Engineer: How does a small helical protein hold a surface where aromatic rings lie among both acidic and basic side chains? That is the problem posed by this site on the Hypervirulence associated protein TUDOR domain-containing protein from Halobacteriales.

The target sequence is: MSDELSPNDLREGMEIELNWSPKGPGSGGTVEGEVTRVWRPEDDVREFTVREERINWNVYTEYRKPPVERVEIGEKDSGDSDPEAQTVGRLERIVLRSQ

The starting minibinder, 94 residues long, is: MTASERIEAREAALVGNLNPKTVRRALRLADSFLEDVETEESEEVAERLYRILRAAVARLKADPGAEPKFIDIFELFADEAREFREEVERRRRQ

Predicted complex (target, then binder):
């Protein structure tokens, strides 16, 4: 049974799974985490973020195949650099996690 | 009308008039052309789109008002066009 969601179903606090495909050769990925940000300036969600441990996953839903960006949250050290960010591919599915 | 002709007709929208007000629309157009490139399976069309997207990246990098996220998305699209051109070339050479 599938609980597939559209971006417009998303609310902060939801626990979801994202499936994305890579921009080139390689395997895609699965992200499981909490929706921590939803940007809906008008009627539609245009961006959202899922937090998976120390990684923020930003999804840009304005585009037909939404780009997915992986941002590692910085560690201590000298504490002066921006988080590392990488656009990894495109969103394939959003699924509501069981529970 | 071929994907190559449609891409050529839209070069101003993709590159020439690119600025903070037009970037989101330009990205939607570029994304649509990626689908056309995949459908045509043409090495030349993919290369044309790739070159135009690289020009868009260069223009945004030269604009101090450009947001890095849009540059990254254009780079994703350009990489996809390049990968597709290479895939078409690979199939042709087999």
């Amino acid at each position: 049974m599938s609980d597939e969601l559209s971006p417009n179903d998303l609310r902060e606090g939801m626990e979801i799974e994202l499936n994305w495909s890579p921009k080139g050769p390689g395997s895609g990925g699965t992200v499981e985490g909490e929706v921590t940000r939803v940007w809906r300036p008008e009627d539609d969600v245009r961006e959202f973020t899922v937090r998976e441990e120390r990684i923020n996953w930003n999804v840009y839903t304005e585009y037909r195949k939404p780009p997915v960006e992986r941002v590692e949250i910085g560690e201590k050290d000298s504490g002066d650099s921006d988080p590392e960010a990488q656009t990894v591919g495109r969103l394939e599915r959003i699924v509501l996690r069981s529970q | 009308m071929t994907a190559s002709e449609r891409i050529e007709a839209r070069e101003a929208a993709l590159v020439g008039n690119l600025n903070p007000k037009t970037v989101r629309r330009a990205l939607r157009l570029a994304d649509s052309f990626l689908e056309d490139v995949e459908t045509e399976e043409s090495e030349e069309v993919a290369e044309r789109l790739y070159r135009i997207l690289r020009a868009a990246v260069a223009r945004l990098k030269a604009d101090p008002g450009a947001e890095p996220k849009f540059i990254d998305i254009f780079e994703l699209f350009a990489d996809e066009a390049r990968e597709f051109r290479e895939e078409v070339e690979r199939r042709r050479r087999q």

Analyst: Every structure and every verdict on binding here is computed rather than measured. The binder meets the target's strands and loops with helices 2 and 4. Each round is compared with the working design, the best variant so far.

Engineer: How does E38N, in helix 2, look for binding?

Analyst: Poor; predicted binding deteriorates sharply, and the binder has no reliable placement. Binder E38 makes no consistent contact with the target in the starting design, so the contacts don't explain the loss.

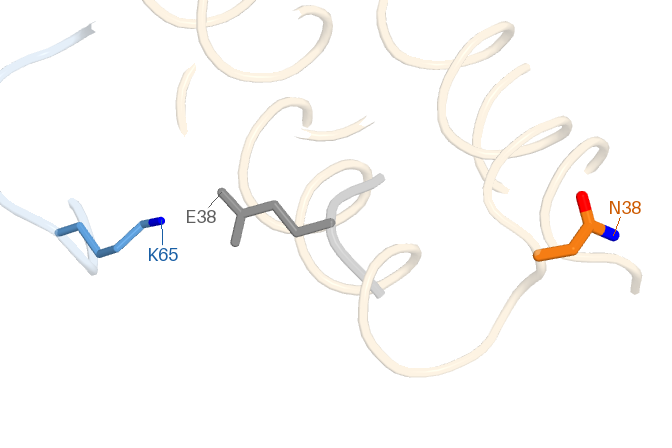
E38N is laid onto the earlier pose near target K65, with the old side chain gray, the new one orange and the target blue. These views use one predicted model apiece and draw its polar contacts as dashes; a bond that most other predictions lack is treated as absent in the text.

Engineer: Should E35P be considered a gain-of-binding variant?

Analyst: No, it is predicted to lose heavily. Binder E35 only grazes target R64, but with proline the complex becomes uncertain. Proline lacks the backbone NH that a helix needs, so it probably distorts helix 2.

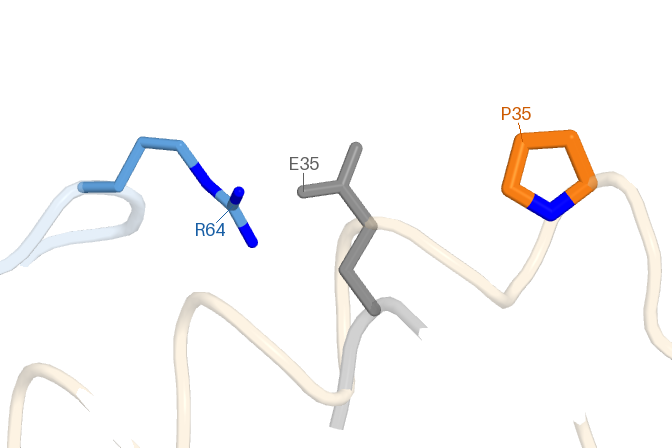
E35P is laid onto the earlier pose beside target R64.

Engineer: Is binding lower or higher after D31Y?

Analyst: Lower, in the prediction. From helix 2, D31 hydrogen-bonds to the backbone of target R64 and forms a salt bridge with target R90. The tyrosine variant cannot be placed reliably, which suggests that this basic patch prefers a small acid.

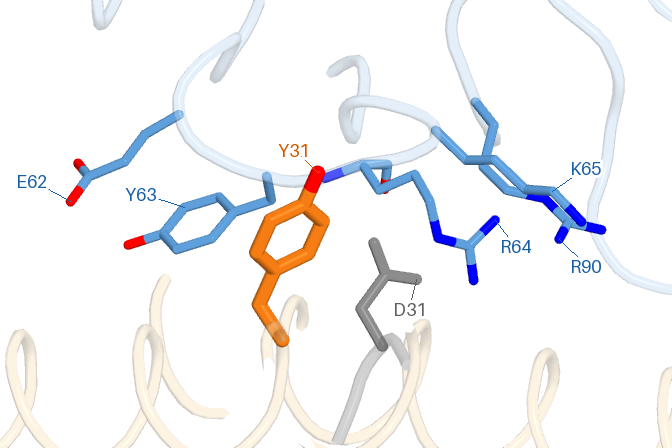
D31Y is shown with target E62, Y63, R64, K65 and R90.

Engineer: Is D72R, in helix 4, a favourable change?

Analyst: Yes, predicted binding improves. Binder D72 puts a negative charge near target E69, whereas arginine forms a salt bridge with it and rests against target A85. Binder L76 also gains contact with target G89. Turning repulsion into attraction is the likely benefit, and D72R enters the working design.

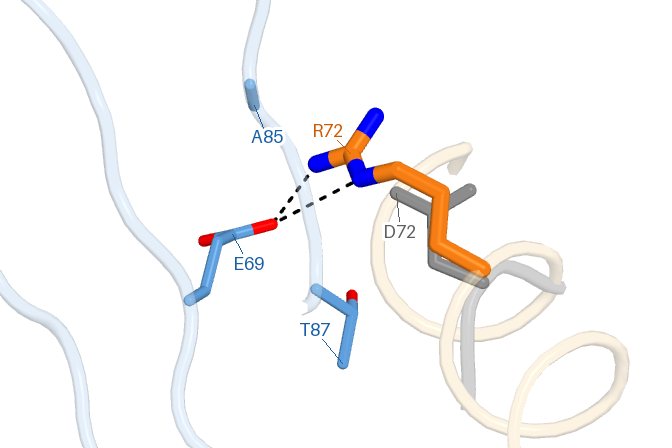
D72R is shown with target E69, A85 and T87.

Engineer: How does L76R look?

Analyst: Poor; modelled binding weakens. This helix 4 leucine nestles against target K23, P67, T87 and G89, and arginine keeps only T87. Binder I73, D79 and E83 also lose their packing against target P67, K23 and G24, respectively. A positive charge probably suits this spot less than a nonpolar group does.

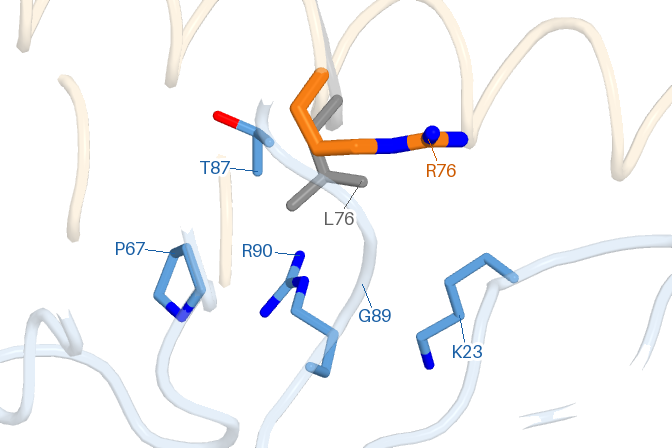
L76R is shown among target K23, P67, T87, G89 and R90.

Engineer: Does E38D count as a gain of binding?

Analyst: No, it brings a large predicted loss. Binder E38 still lacks a steady partner, yet aspartate leaves the complex uncertain, as asparagine does. Charge alone is evidently insufficient; glutamate's reach or stronger helix preference may matter.

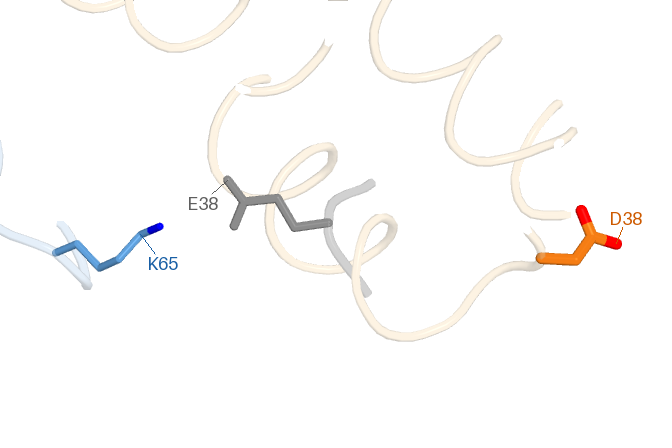
E38D is laid onto the earlier pose near target K65.

Engineer: Is binding lower or higher after R28E?

Analyst: Lower, as modelled. In the working design, R28 on helix 2 lies against target Y63. Glutamate preserves that contact but brings its charge close to target E62, so repulsion is the likely cost.

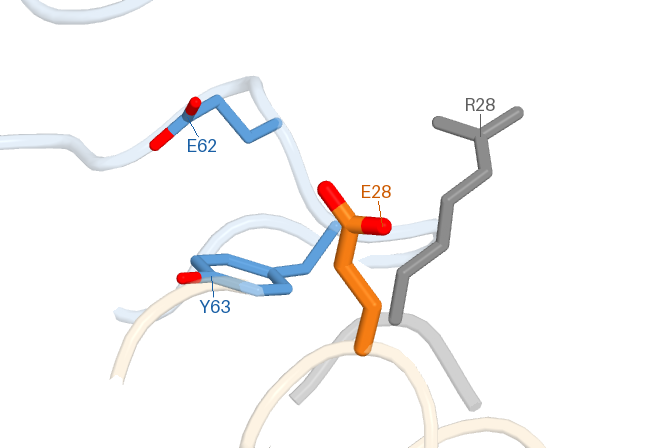
R28E is shown with target E62 and Y63.

Engineer: Could you say whether L27F is favourable?

Analyst: It is predicted to be strongly unfavourable. L27 on helix 2 sits against target Y63, and with phenylalanine no dependable arrangement emerges. Both are hydrophobic, so the ring's size or shape is the probable obstacle.

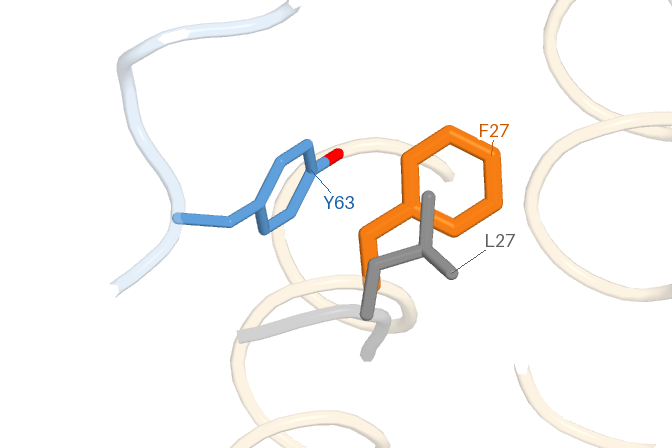
L27F is shown beside target Y63.

Engineer: How does V23A+R28H look for binding?

Analyst: Promising: predicted binding improves, and both helix 2 substitutions join the working design. Binder position 23 has no steady target contact before or after. H28 keeps the packing against target Y63 and adds packing and a hydrogen bond with target E62. That is a plausible benefit, though neither substitution can be credited alone.

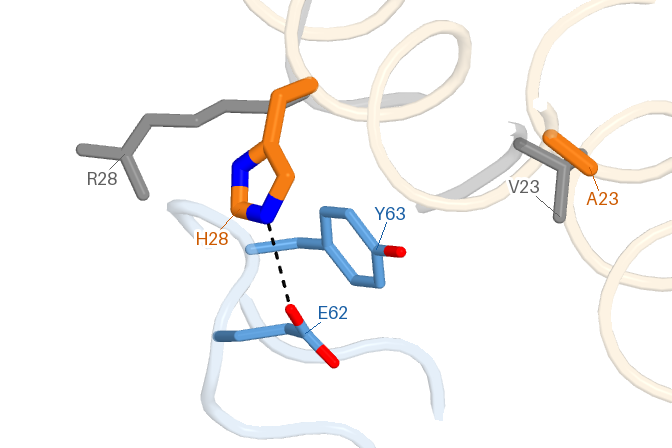
V23A+R28H is shown with target E62 and Y63.

Engineer: Should E80D, in helix 4, be considered a gain-of-binding variant?

Analyst: Yes, the predicted gain is large, and it is carried forward. The shorter acid keeps the salt bridge to target R90 and gives up contact with target K23. Binder D31 and I73 now pack against target Y63, and D31 adds a hydrogen bond from its backbone to target R64. Meanwhile, binder D31 loses its salt bridge to target R90, F77 its packing there, and E83 its packing against target G24. The shorter link may let both helices settle better around Y63.

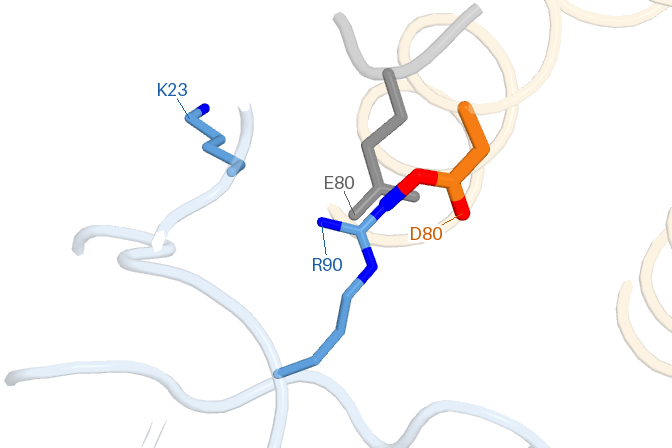
E80D is shown with target K23 and R90.

Engineer: Is binding lower or higher after E35Y+R72L?

Analyst: Much lower, by prediction. Binder Y35 leans on target R64 as the glutamate does. L72 retains contact with target A85 but cannot form the salt bridge to target E69. That loss may outweigh binder R24 moving clear of the like-charged target R46, although the tyrosine could also contribute.

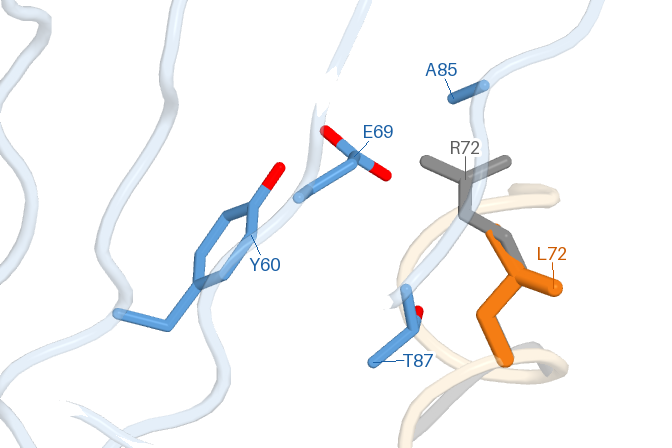
R72L is shown with target Y60, E69, A85 and T87.

Engineer: Is F77D a favourable change?

Analyst: No, predicted binding falls steeply. F77 on helix 4 now packs against target Y63, and the aspartate variant has no trustworthy placement. It probably removes aromatic packing while forcing a charge into nonpolar surroundings.

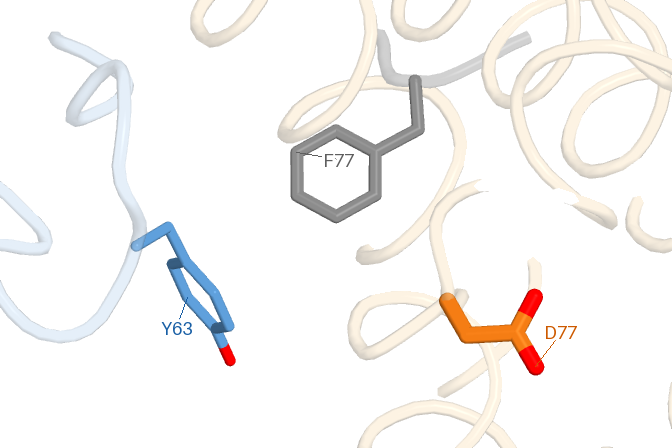
F77D is laid onto the earlier pose beside target Y63.

Engineer: How does R72K+L76Y look?

Analyst: Poor; computed binding deteriorates. Binder K72 packs against target P83 and A85 and hydrogen-bonds to their backbones. Y76 keeps leucine's contacts, adds target G89, and forms hydrogen bonds with target K23 and G89. However, the salt bridges from binder positions 72 and 80 to target E69 and R90 disappear. The new contacts apparently fail to compensate, and the two substitutions' effects cannot be separated.

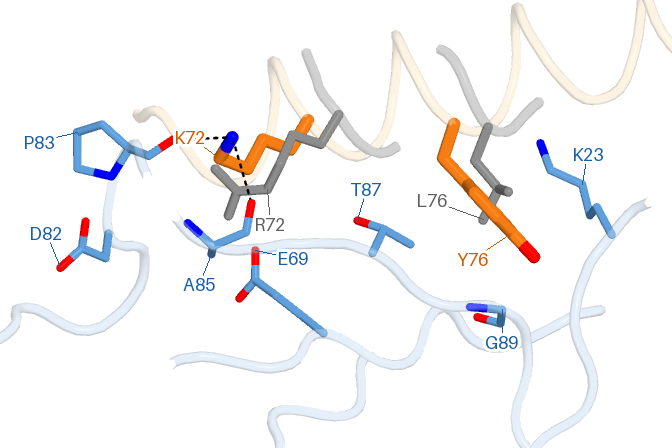
R72K+L76Y is shown with target residues including K23, E69, P83, A85 and G89.

Engineer: Is E83L a gain-of-binding variant?

Analyst: No, predicted binding is about the same, so the working design stands. Binder E83 on helix 4 merely brushes target K23 and G24, and leucine brushes only K23. Binder R72 gains a hydrogen bond to the backbone of target D82, without evident benefit. The substituted position seems peripheral.

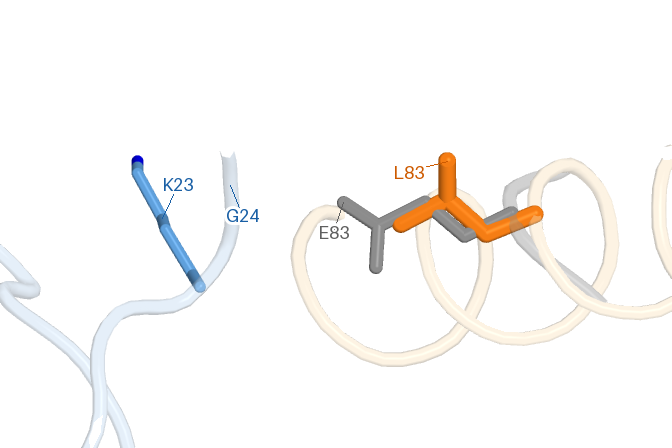
E83L is shown with target K23 and G24.

Engineer: Is binding lower or higher after R72A?

Analyst: It is expected to be lower. Alanine loses the salt bridge to target E69 and the packing against A85, leaving only a glancing contact with target T87. This single substitution supports the value of arginine's reach and charge, beyond simply removing the original acid.

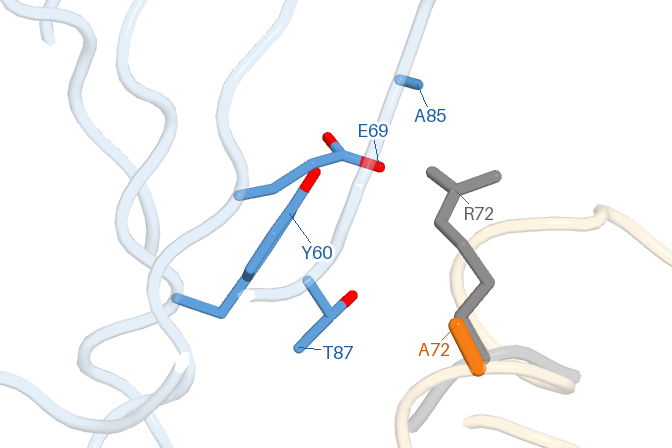
R72A is shown with target Y60, E69, A85 and T87.

Engineer: Could you say whether L76F+D80E is favourable?

Analyst: It is predicted to be roughly neutral and is not kept. Binder F76 holds leucine's contacts and adds target G89, E80 still pairs with target R90, and D79 gains a salt bridge to target K23. Since E80D alone helps, these additions may offset a cost of reversing it.

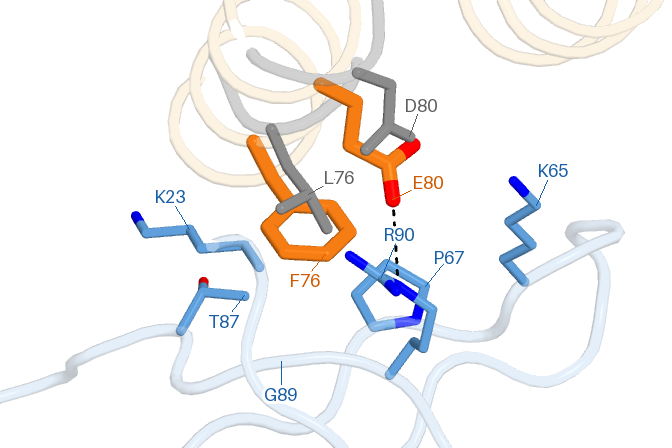
L76F+D80E is shown with target K23, K65, P67, T87, G89 and R90.

Engineer: How does R24Y+E35L, in helix 2, look?

Analyst: Poor; predicted binding declines. Binder R24 lies against target W39 and forms a salt bridge with target E62, despite the nearby positive charge of target R46. Tyrosine packs against E62 and hydrogen-bonds to it, but loses W39 and the charge pairing. Binder L35 keeps the packing against target R64. The losses at position 24 offer an explanation, though removing an acid beside R64 could matter too.

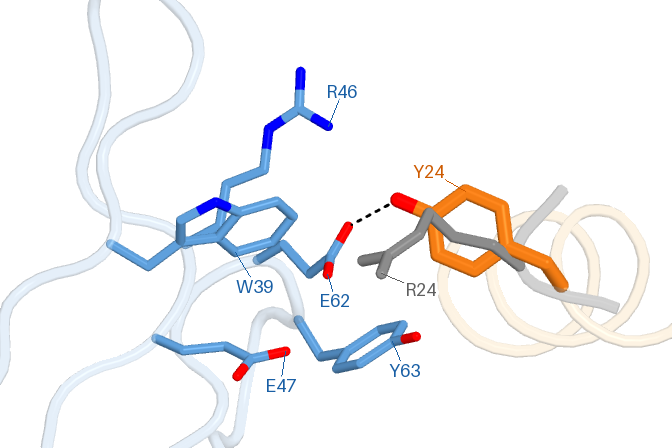
R24Y is shown with target W39, R46, E47, E62 and Y63.

Engineer: Which design ranks best overall?

Analyst: The one carrying V23A+R28H+D72R+E80D, with a confidently modelled interface and far better predicted binding than the start.

Its sequence is: MTASERIEAREAALVGNLNPKTARRALHLADSFLEDVETEESEEVAERLYRILRAAVARLKADPGAEPKFIRIFELFADDAREFREEVERRRRQ

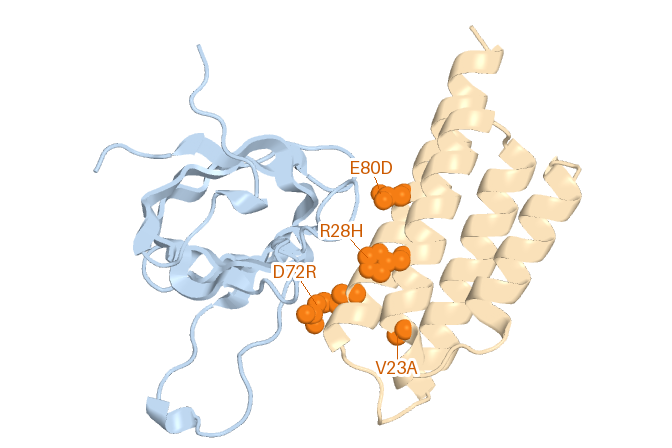
The whole final complex is shown with the target pale blue, the binder pale orange and the side chains that differ from the start as orange spheres.

Engineer: What does this target want from a binder?

Analyst: The predictions favour a fitted nonpolar centre surrounded by matched charges. Binder L27, I73 and F77 gather around target Y63, with I73 also reaching target Y60 and P67. Binder L76 covers target K23, P67 and T87; phenylalanine is tolerated there, at least alongside D80E.

Around that centre, they favour positive or hydrogen-bonding side chains facing the target's acids: binder R24 and H28 at target E62, binder K69 at target E47, and binder R72 at target E69. The target's bases are best met by acids of suitable length: short D31 at target R64, short D80 at target R90, and the longer E38, which bridges to target R64 and K65 in the final model.

They disfavour acids at binder positions 28, 72 and 77, arginine at 76, bulky rings at 27 and 31, proline at 35, and shortening E38 or R72. Added contacts are no guarantee of better predicted binding, particularly when existing salt bridges are lost along the way.